The surface this binder covers is built from two helices near the target's N-terminus, the short turn between them and a helix near the C-terminus, and it mixes nonpolar side chains with charged ones. The target is an HTH arsR-type domain-containing protein from a Patescibacteria bacterium, and the sequence used may be just one domain of it.

Target sequence: MTIKYLEKIFKSLATRKRLEIIKLLTTQGGMSVSDIANRIKLSLKSTSKHLIVLRQAGFLDREQKQYDALYSLAADLSSHERYLLKLVSD

Starting design, a 67-residue minibinder: FSEELKKYIIRTIQLLAELVRVGLADLERFKELIEEIRQVAIESGNEKFAKNLLELRDHSVKTIESQ

Co-folded model of the target and the binder:
């Protein structure tokens, strides 16, 4: 694991709303952008930007369903990412 | 560690401590995360930053437990 990778990971987590998204997804299955936006009380645009950042850091998977794209925690998490996710789970 | 990385690590720890304080994150896992980051800092030659992380952990835990 490189220092540049660690910077990417911690940059993605250094926002309260992104930590709220991760927490939400540890207790929920896949969720649409609109459902996430409603739960964290942000616009669709702001929520989508946060989801892109988290997905680019490797925390989320995106699955296109018939009418909605669903976001969930990535199935292929590194040990560091999995450990960080356990911090916010019950 | 770059100064940017140190900044992001500190900010993340501060945010996670707030989540622990309000019952949305686990205190023991919070301590374990800081210890893991501290070990990475030591292995990368960032020993001063590793000591700073220990002080931040102790301060955060004291603040959380005083509530």
């Amino acid at each position: 694991m490189t220092i540049k990778y660690l910077e990417k990971i911690f940059k993605s987590l250094a926002t309260r709303k992104r930590l709220e998204i991760i927490k939400l997804l540890t207790t929920q299955g896949g969720m649409s952008v609109s459902d996430i936006a409603n739960r964290i009380k942000l616009s669709l645009k702001s929520t989508s930007k946060h989801l892109i950042v988290l997905r680019q850091a490797g925390f989320l998977d995106r699955e296109q369903k018939q009418y909605d794209a669903l976001y969930s925690l990535a199935a292929d998490l590194s040990s560091h990412e999995r450990y960080l996710l356990k911090l916010v789970s019950d | 560690f770059s100064e940017e990385l140190k900044k992001y690590i500190i900010r993340t720890i501060q945010l996670l401590a707030e989540l622990v304080r309000v019952g949305l994150a686990d205190l023991e896992r919070f301590k374990e995360l800081i210890e893991e980051i501290r070990q990475v800092a030591i292995e990368s030659g960032n020993e001063k930053f590793a000591k700073n992380l220990l002080e931040l952990r102790d301060h955060s835990v004291k603040t959380i437990e005083s509530q």

All structures and binding outcomes described here come from computation, not measurement. Each candidate is built on, and compared with, the baseline, meaning the best design so far.

The first candidate is p.Phe1Val. Phe1 lies in the binder's N-terminal loop and rests against the target's Ile3. The predicted binding call is a loss. The variant has no reliable docked arrangement, so its contacts cannot be read, but valine may be too short to cover Ile3 as the ring does. The baseline stands.

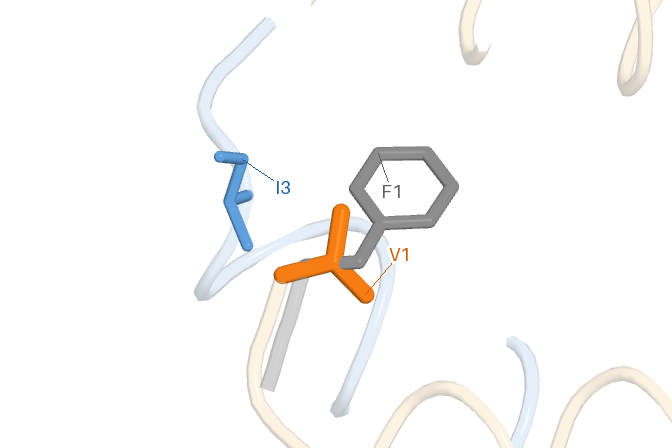
The p.Phe1Val variant laid onto the earlier pose beside target Ile3, with the old side chain gray, the new one orange and the target's residues blue. Here and below, any dashes link polar atoms that lie close in one sampled model; the text follows the consensus of the predictions, so the two can differ.

Next is p.Leu33Phe, in the binder's second helix, where the leucine touches target Leu84. This variant's modelled grip is tighter than before. Phe33 keeps that contact and adds target Phe10 and Leu87, while binder Leu5 also reaches Phe10. The larger ring probably fills a nonpolar space between the target's N-terminal and C-terminal helices. This becomes the baseline.

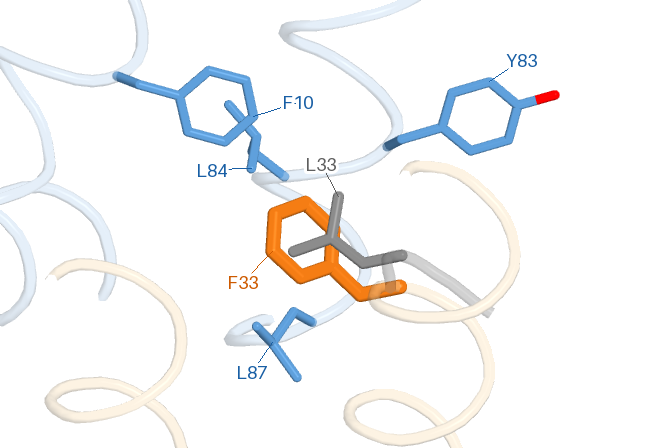
The p.Leu33Phe substitution with target Phe10, Tyr83, Leu84 and Leu87.

The substitution p.Phe1Lys again replaces the ring that lies on target Ile3. Predicted binding falls far below the baseline, and the model cannot place the variant with confidence. A flexible, charged side chain is plausibly a poor partner for isoleucine, and together with the valine result this suggests a need for nonpolar bulk. Phe1 stays.

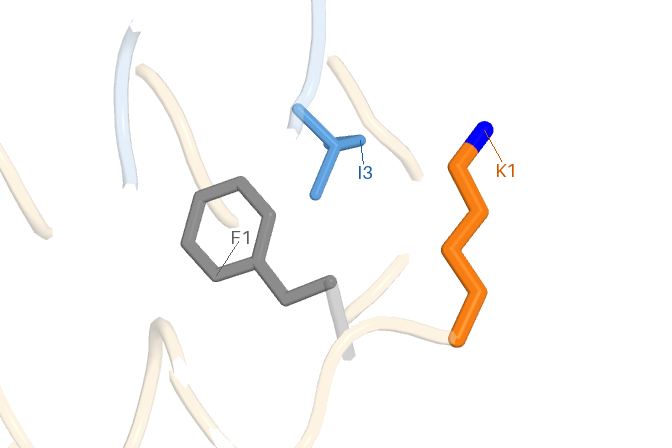
The p.Phe1Lys variant laid onto the earlier pose beside target Ile3.

In the loop after the binder's first helix comes p.Leu24Met. Leu24 leans on target Lys23 and hydrogen-bonds to it through its own backbone. With methionine, engagement is expected to be about the same. Both interactions survive, probably because the backbone bond needs no particular side chain and either residue can lie along lysine's hydrocarbon stem. The baseline keeps leucine.

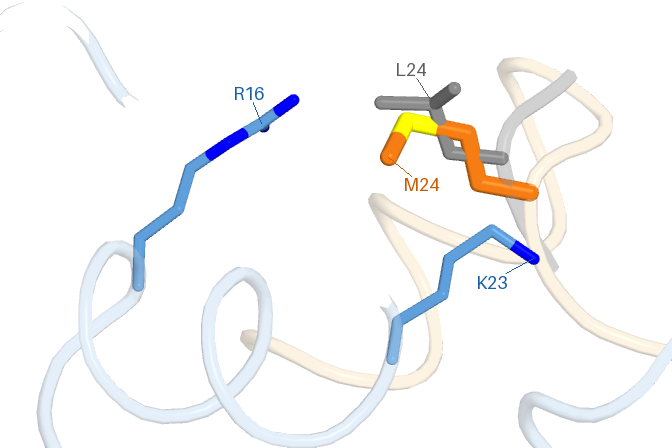
The p.Leu24Met substitution with target Arg16 and Lys23.

The candidate p.Glu18Pro alters a glutamate in the binder's first helix that forms a salt bridge with target Arg16. The computed verdict is a large loss. Pro18 makes no lasting contact, and the interface shifts: binder Leu5 leaves target Phe10, and binder Tyr8 trades target Glu7 for Ala14. Proline removes the charge and also lacks the amide hydrogen a helix needs, so both the missing bridge and a distorted helix could contribute. Glu18 is retained.

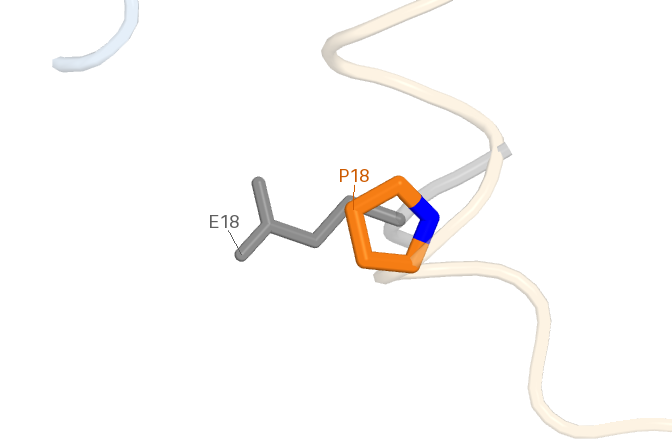
The p.Glu18Pro substitution, with the old binder laid onto the new pose and no target residue near enough to draw.

Two substitutions arrive together in p.Tyr8Leu + p.Phe30His. Tyr8, in the binder's first helix, spreads over target Glu7, Phe10 and Lys11, while Phe30, in the second, only grazes target Leu87. The predicted grip is far looser than before, and no trustworthy pose emerges. Losing tyrosine's broad face could be responsible, as could putting a polar histidine where it may disturb the binder's own packing. The two cannot be separated, and neither is kept.

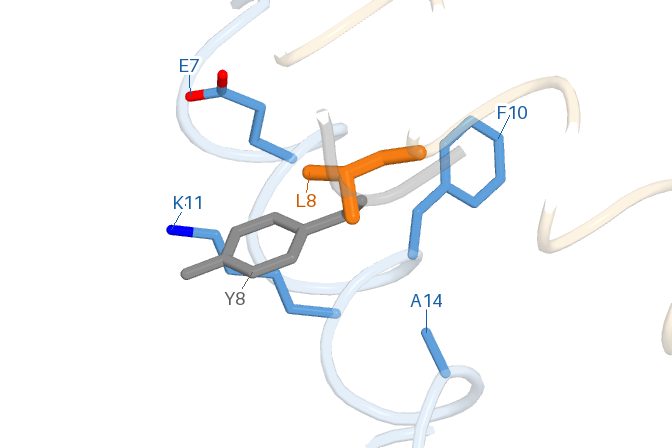
The p.Tyr8Leu substitution with target Glu7, Phe10, Lys11 and Ala14.

With p.Leu16His, the change falls on a first-helix leucine that nestles against target Leu19 and Leu87. Modelled binding drops far below the baseline. The variant's placement is too uncertain to give contacts, but histidine's polar nitrogens would likely find no hydrogen-bond partners between these leucines. Leu16 remains.

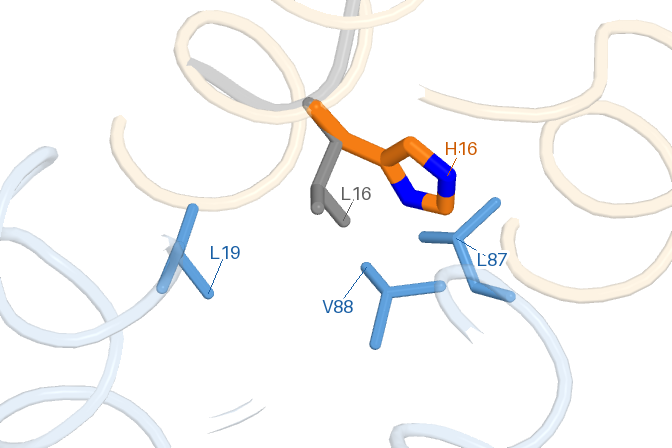
The p.Leu16His variant laid onto the earlier pose with target Leu19, Leu87 and Val88.

Back in the binder's second helix is p.Arg29Asn. Arg29 hydrogen-bonds to the backbone of target Lys86 and Ser89 and lies against Leu87. With asparagine, engagement is predicted to be impaired. Asn29 still bonds to the Lys86 backbone and touches Lys86 and Leu87, but the bond to Ser89 is gone. The end of a helix exposes backbone carbonyls, and arginine's length and multiple hydrogen-bond donors may serve them better than a short amide can. The baseline is unchanged.

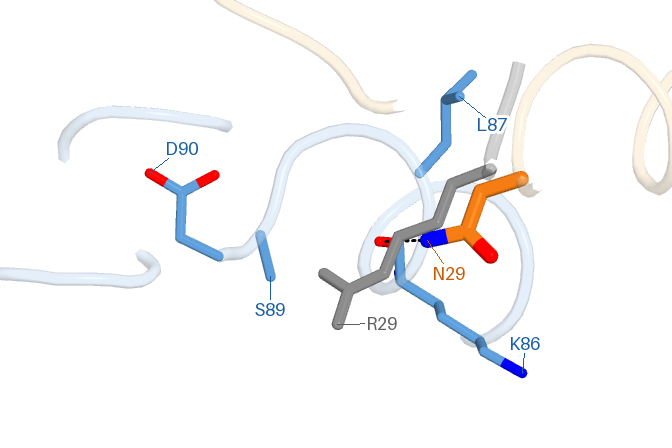
The p.Arg29Asn substitution with target Lys86, Leu87, Ser89 and Asp90.

The candidate p.Val22Leu changes a residue late in the binder's first helix that has no consistent contact with the target. The predicted call is a gain. Leu22 just brushes target Arg16, which seems too little to explain the result. Leucine generally suits a helix better than β-branched valine, so the benefit may lie partly within the binder. The baseline now includes Leu22.

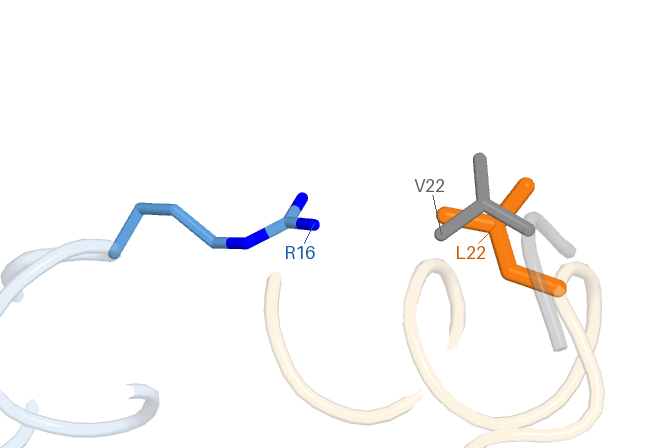
The p.Val22Leu substitution beside target Arg16.

Then comes p.Arg29Lys. In the current baseline, binder Arg29 bonds to the backbone of target Lys86 and rests on Lys86 and Leu87. The variant's computed hold is looser than before. Lys29 keeps the packing and forms a salt bridge with target Asp90, but gives up the backbone bond. Since asparagine keeps that bond and also falls short, arginine's advantage probably lies in combining reach, charge and hydrogen bonding. Arg29 stays.

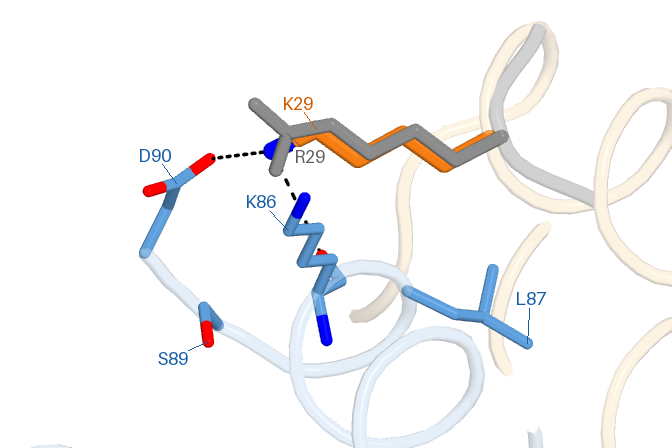
The p.Arg29Lys substitution with target Lys86, Leu87, Ser89 and Asp90.

The substitution p.Arg11Glu reverses a charge in the binder's first helix, where the arginine lies over target Ala14. Predicted binding is down against the baseline. Glu11 hardly reaches Ala14, so in this setting the shorter side chain may leave some useful surface uncovered. This candidate is set aside.

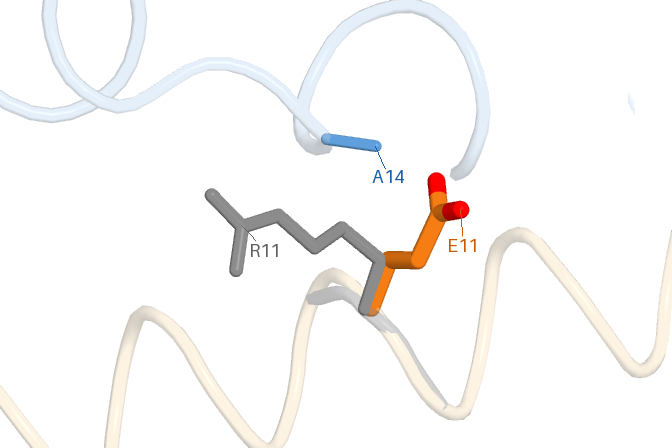
The p.Arg11Glu substitution beside target Ala14.

Now p.Leu24Met is tried on the baseline containing Leu22, where binder Leu24 still has its packing and backbone bond with target Lys23. Engagement is expected to be preserved. Met24 reproduces both interactions, which again suggests that the two nonpolar side chains do the same job. Leucine is left in place.

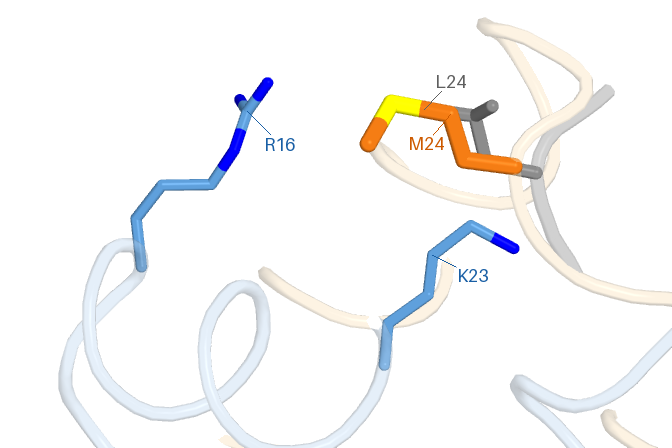
The p.Leu24Met substitution alongside target Arg16 and Lys23.

Near the start of the binder's first helix, p.Glu4Leu replaces a glutamate that sits close to the like charge of target Glu7. The modelled call is a loss. Leu4 makes only glancing contact with Glu7. Removing a repulsion might be expected to help, so the contacts do not explain this. Possibly the glutamate stabilizes the helix's N-terminal end, while leucine is left exposed to water. Glu4 is retained.

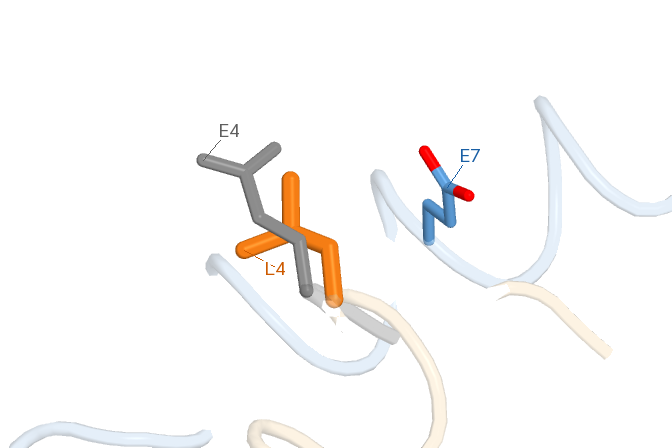
The p.Glu4Leu substitution beside target Glu7.

The candidate p.Leu19Met concerns the binder's own Leu19, which sits in the first helix against the target's Arg16 and Leu19. The predicted grip is tighter than before. Met19 stays on target Leu19 and exchanges Arg16 for Lys23 and Val88, while binder Phe1 picks up target Leu6. The longer, unbranched chain probably threads further toward the target's C-terminal helix. This is the new baseline.

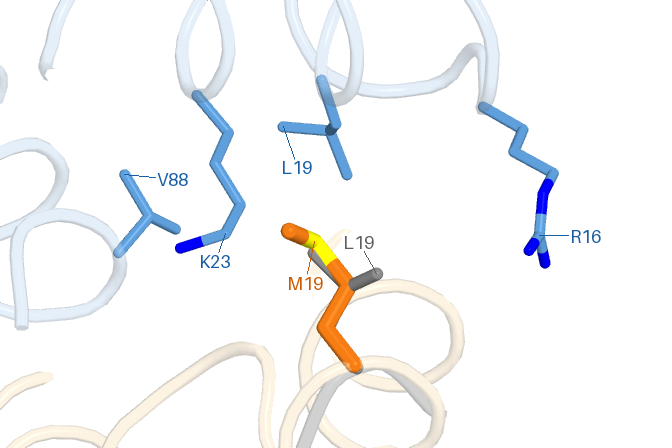
The p.Leu19Met substitution with target Arg16, Leu19, Lys23 and Val88.

Two binder loop positions change in p.Phe1Ile + p.Leu24Glu. Phe1 now covers target Ile3 and Leu6, and Leu24 lies along target Lys23, with its backbone bond intact. Computed binding is far below the baseline. Ile1 scarcely meets Ile3 and loses Leu6, whereas Glu24 keeps the Lys23 interactions and adds a salt bridge with target Arg16. Earlier results make the missing ring a reasonable suspect, but the glutamate is not tested alone and could share the blame. Neither is carried forward.

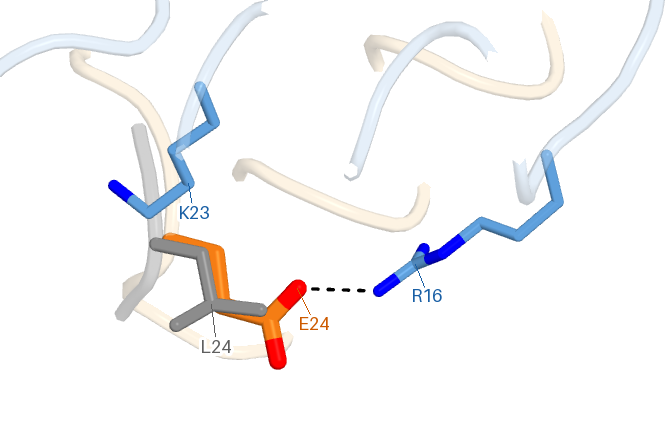
The p.Leu24Glu substitution with target Arg16 and Lys23.

In p.Arg11Glu + p.Leu15Ala, both substitutions lie in the binder's first helix. Arg11 covers target Ala14, and Leu15 spans target Ala14, Thr15, Arg16 and Leu19. With the pair, engagement is predicted to be enhanced. Glu11 only skims Ala14, and Ala15 touches just Thr15. Toward the binder's N-terminus, Ser2 gains a hydrogen bond to target Glu7, Glu4 packs against that same residue, and Leu5 reaches target Ile3. Meanwhile binder Phe1, Leu16 and Ala25 lose touch with target Leu6, Leu84 and Leu87, respectively.

A smaller residue at position 15 may let the helix settle differently against the target's turn. Yet Ala15 is never tested alone, and the unfavorable prediction for Glu11 by itself comes from an earlier baseline, so the credit belongs to the pair. Both enter the baseline.

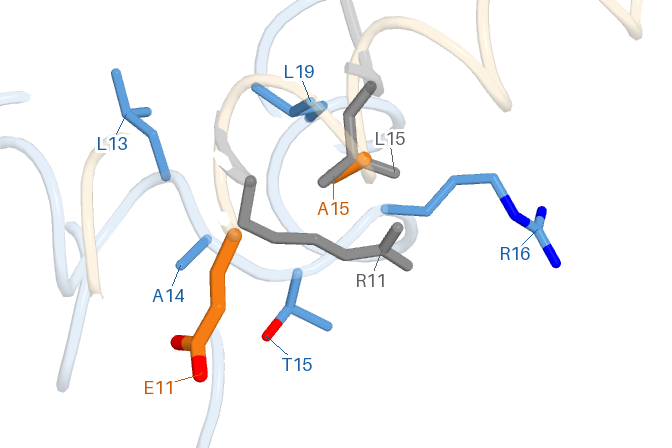
The p.Arg11Glu + p.Leu15Ala substitutions with target Leu13, Ala14, Thr15, Arg16 and Leu19.

On this baseline, p.Leu24Met replaces a binder leucine that touches target Glu20 as well as Lys23 and keeps its backbone bond to the latter. The predicted call is essentially no change. Met24 makes the same contacts, so it apparently offers nothing extra, and Leu24 stays.

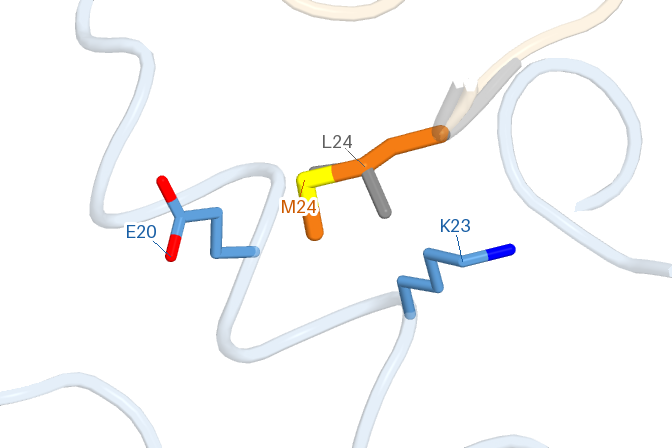
The p.Leu24Met substitution with target Glu20 and Lys23.

The best design overall therefore carries p.Arg11Glu + p.Leu15Ala + p.Leu19Met + p.Val22Leu + p.Leu33Phe. It is predicted to bind far better than the starting design, and its interface is modelled with confidence.

Final sequence: FSEELKKYIIETIQALAEMVRLGLADLERFKEFIEEIRQVAIESGNEKFAKNLLELRDHSVKTIESQ

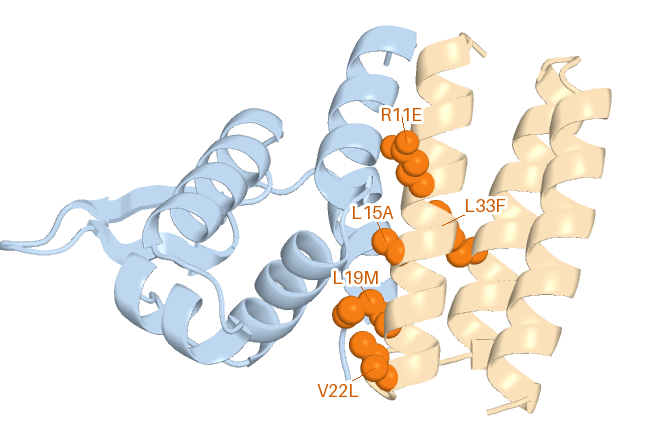
The whole final complex, with the target pale blue, the binder pale orange and the side chains that differ from the start shown as orange spheres.

For this target, the predictions favor a well-filled nonpolar center. Binder Leu5, Tyr8, Ile9 and Thr12 gather around target Phe10, with Thr12 also bonding to its backbone. An aromatic ring at binder position 33 links Phe10 to target Tyr83, Leu84 and Leu87. Position 16 suits a leucine against target Leu19 and Leu87, and position 19 a flexible methionine that reaches target Val88. More bulk is not always preferred, since alanine at 15 is favored when paired with glutamate at 11.

Around the binder's rim, the predictions favor arginine at 29 for the backbone of target Lys86 and Ser89, glutamate at 18 facing target Arg16, leucine at 22 and glutamate at 4. Position 24, bonded through its backbone to target Lys23, takes leucine or methionine about equally. Phenylalanine remains the best-supported choice at position 1, although it has no steady contact in the final model. The predictions argue against smaller or charged residues there, proline within the first helix and a polar side chain at 16. They also caution against judging a substitution by a salt bridge gained or a repulsion removed, since neither guarantees better modelled binding here.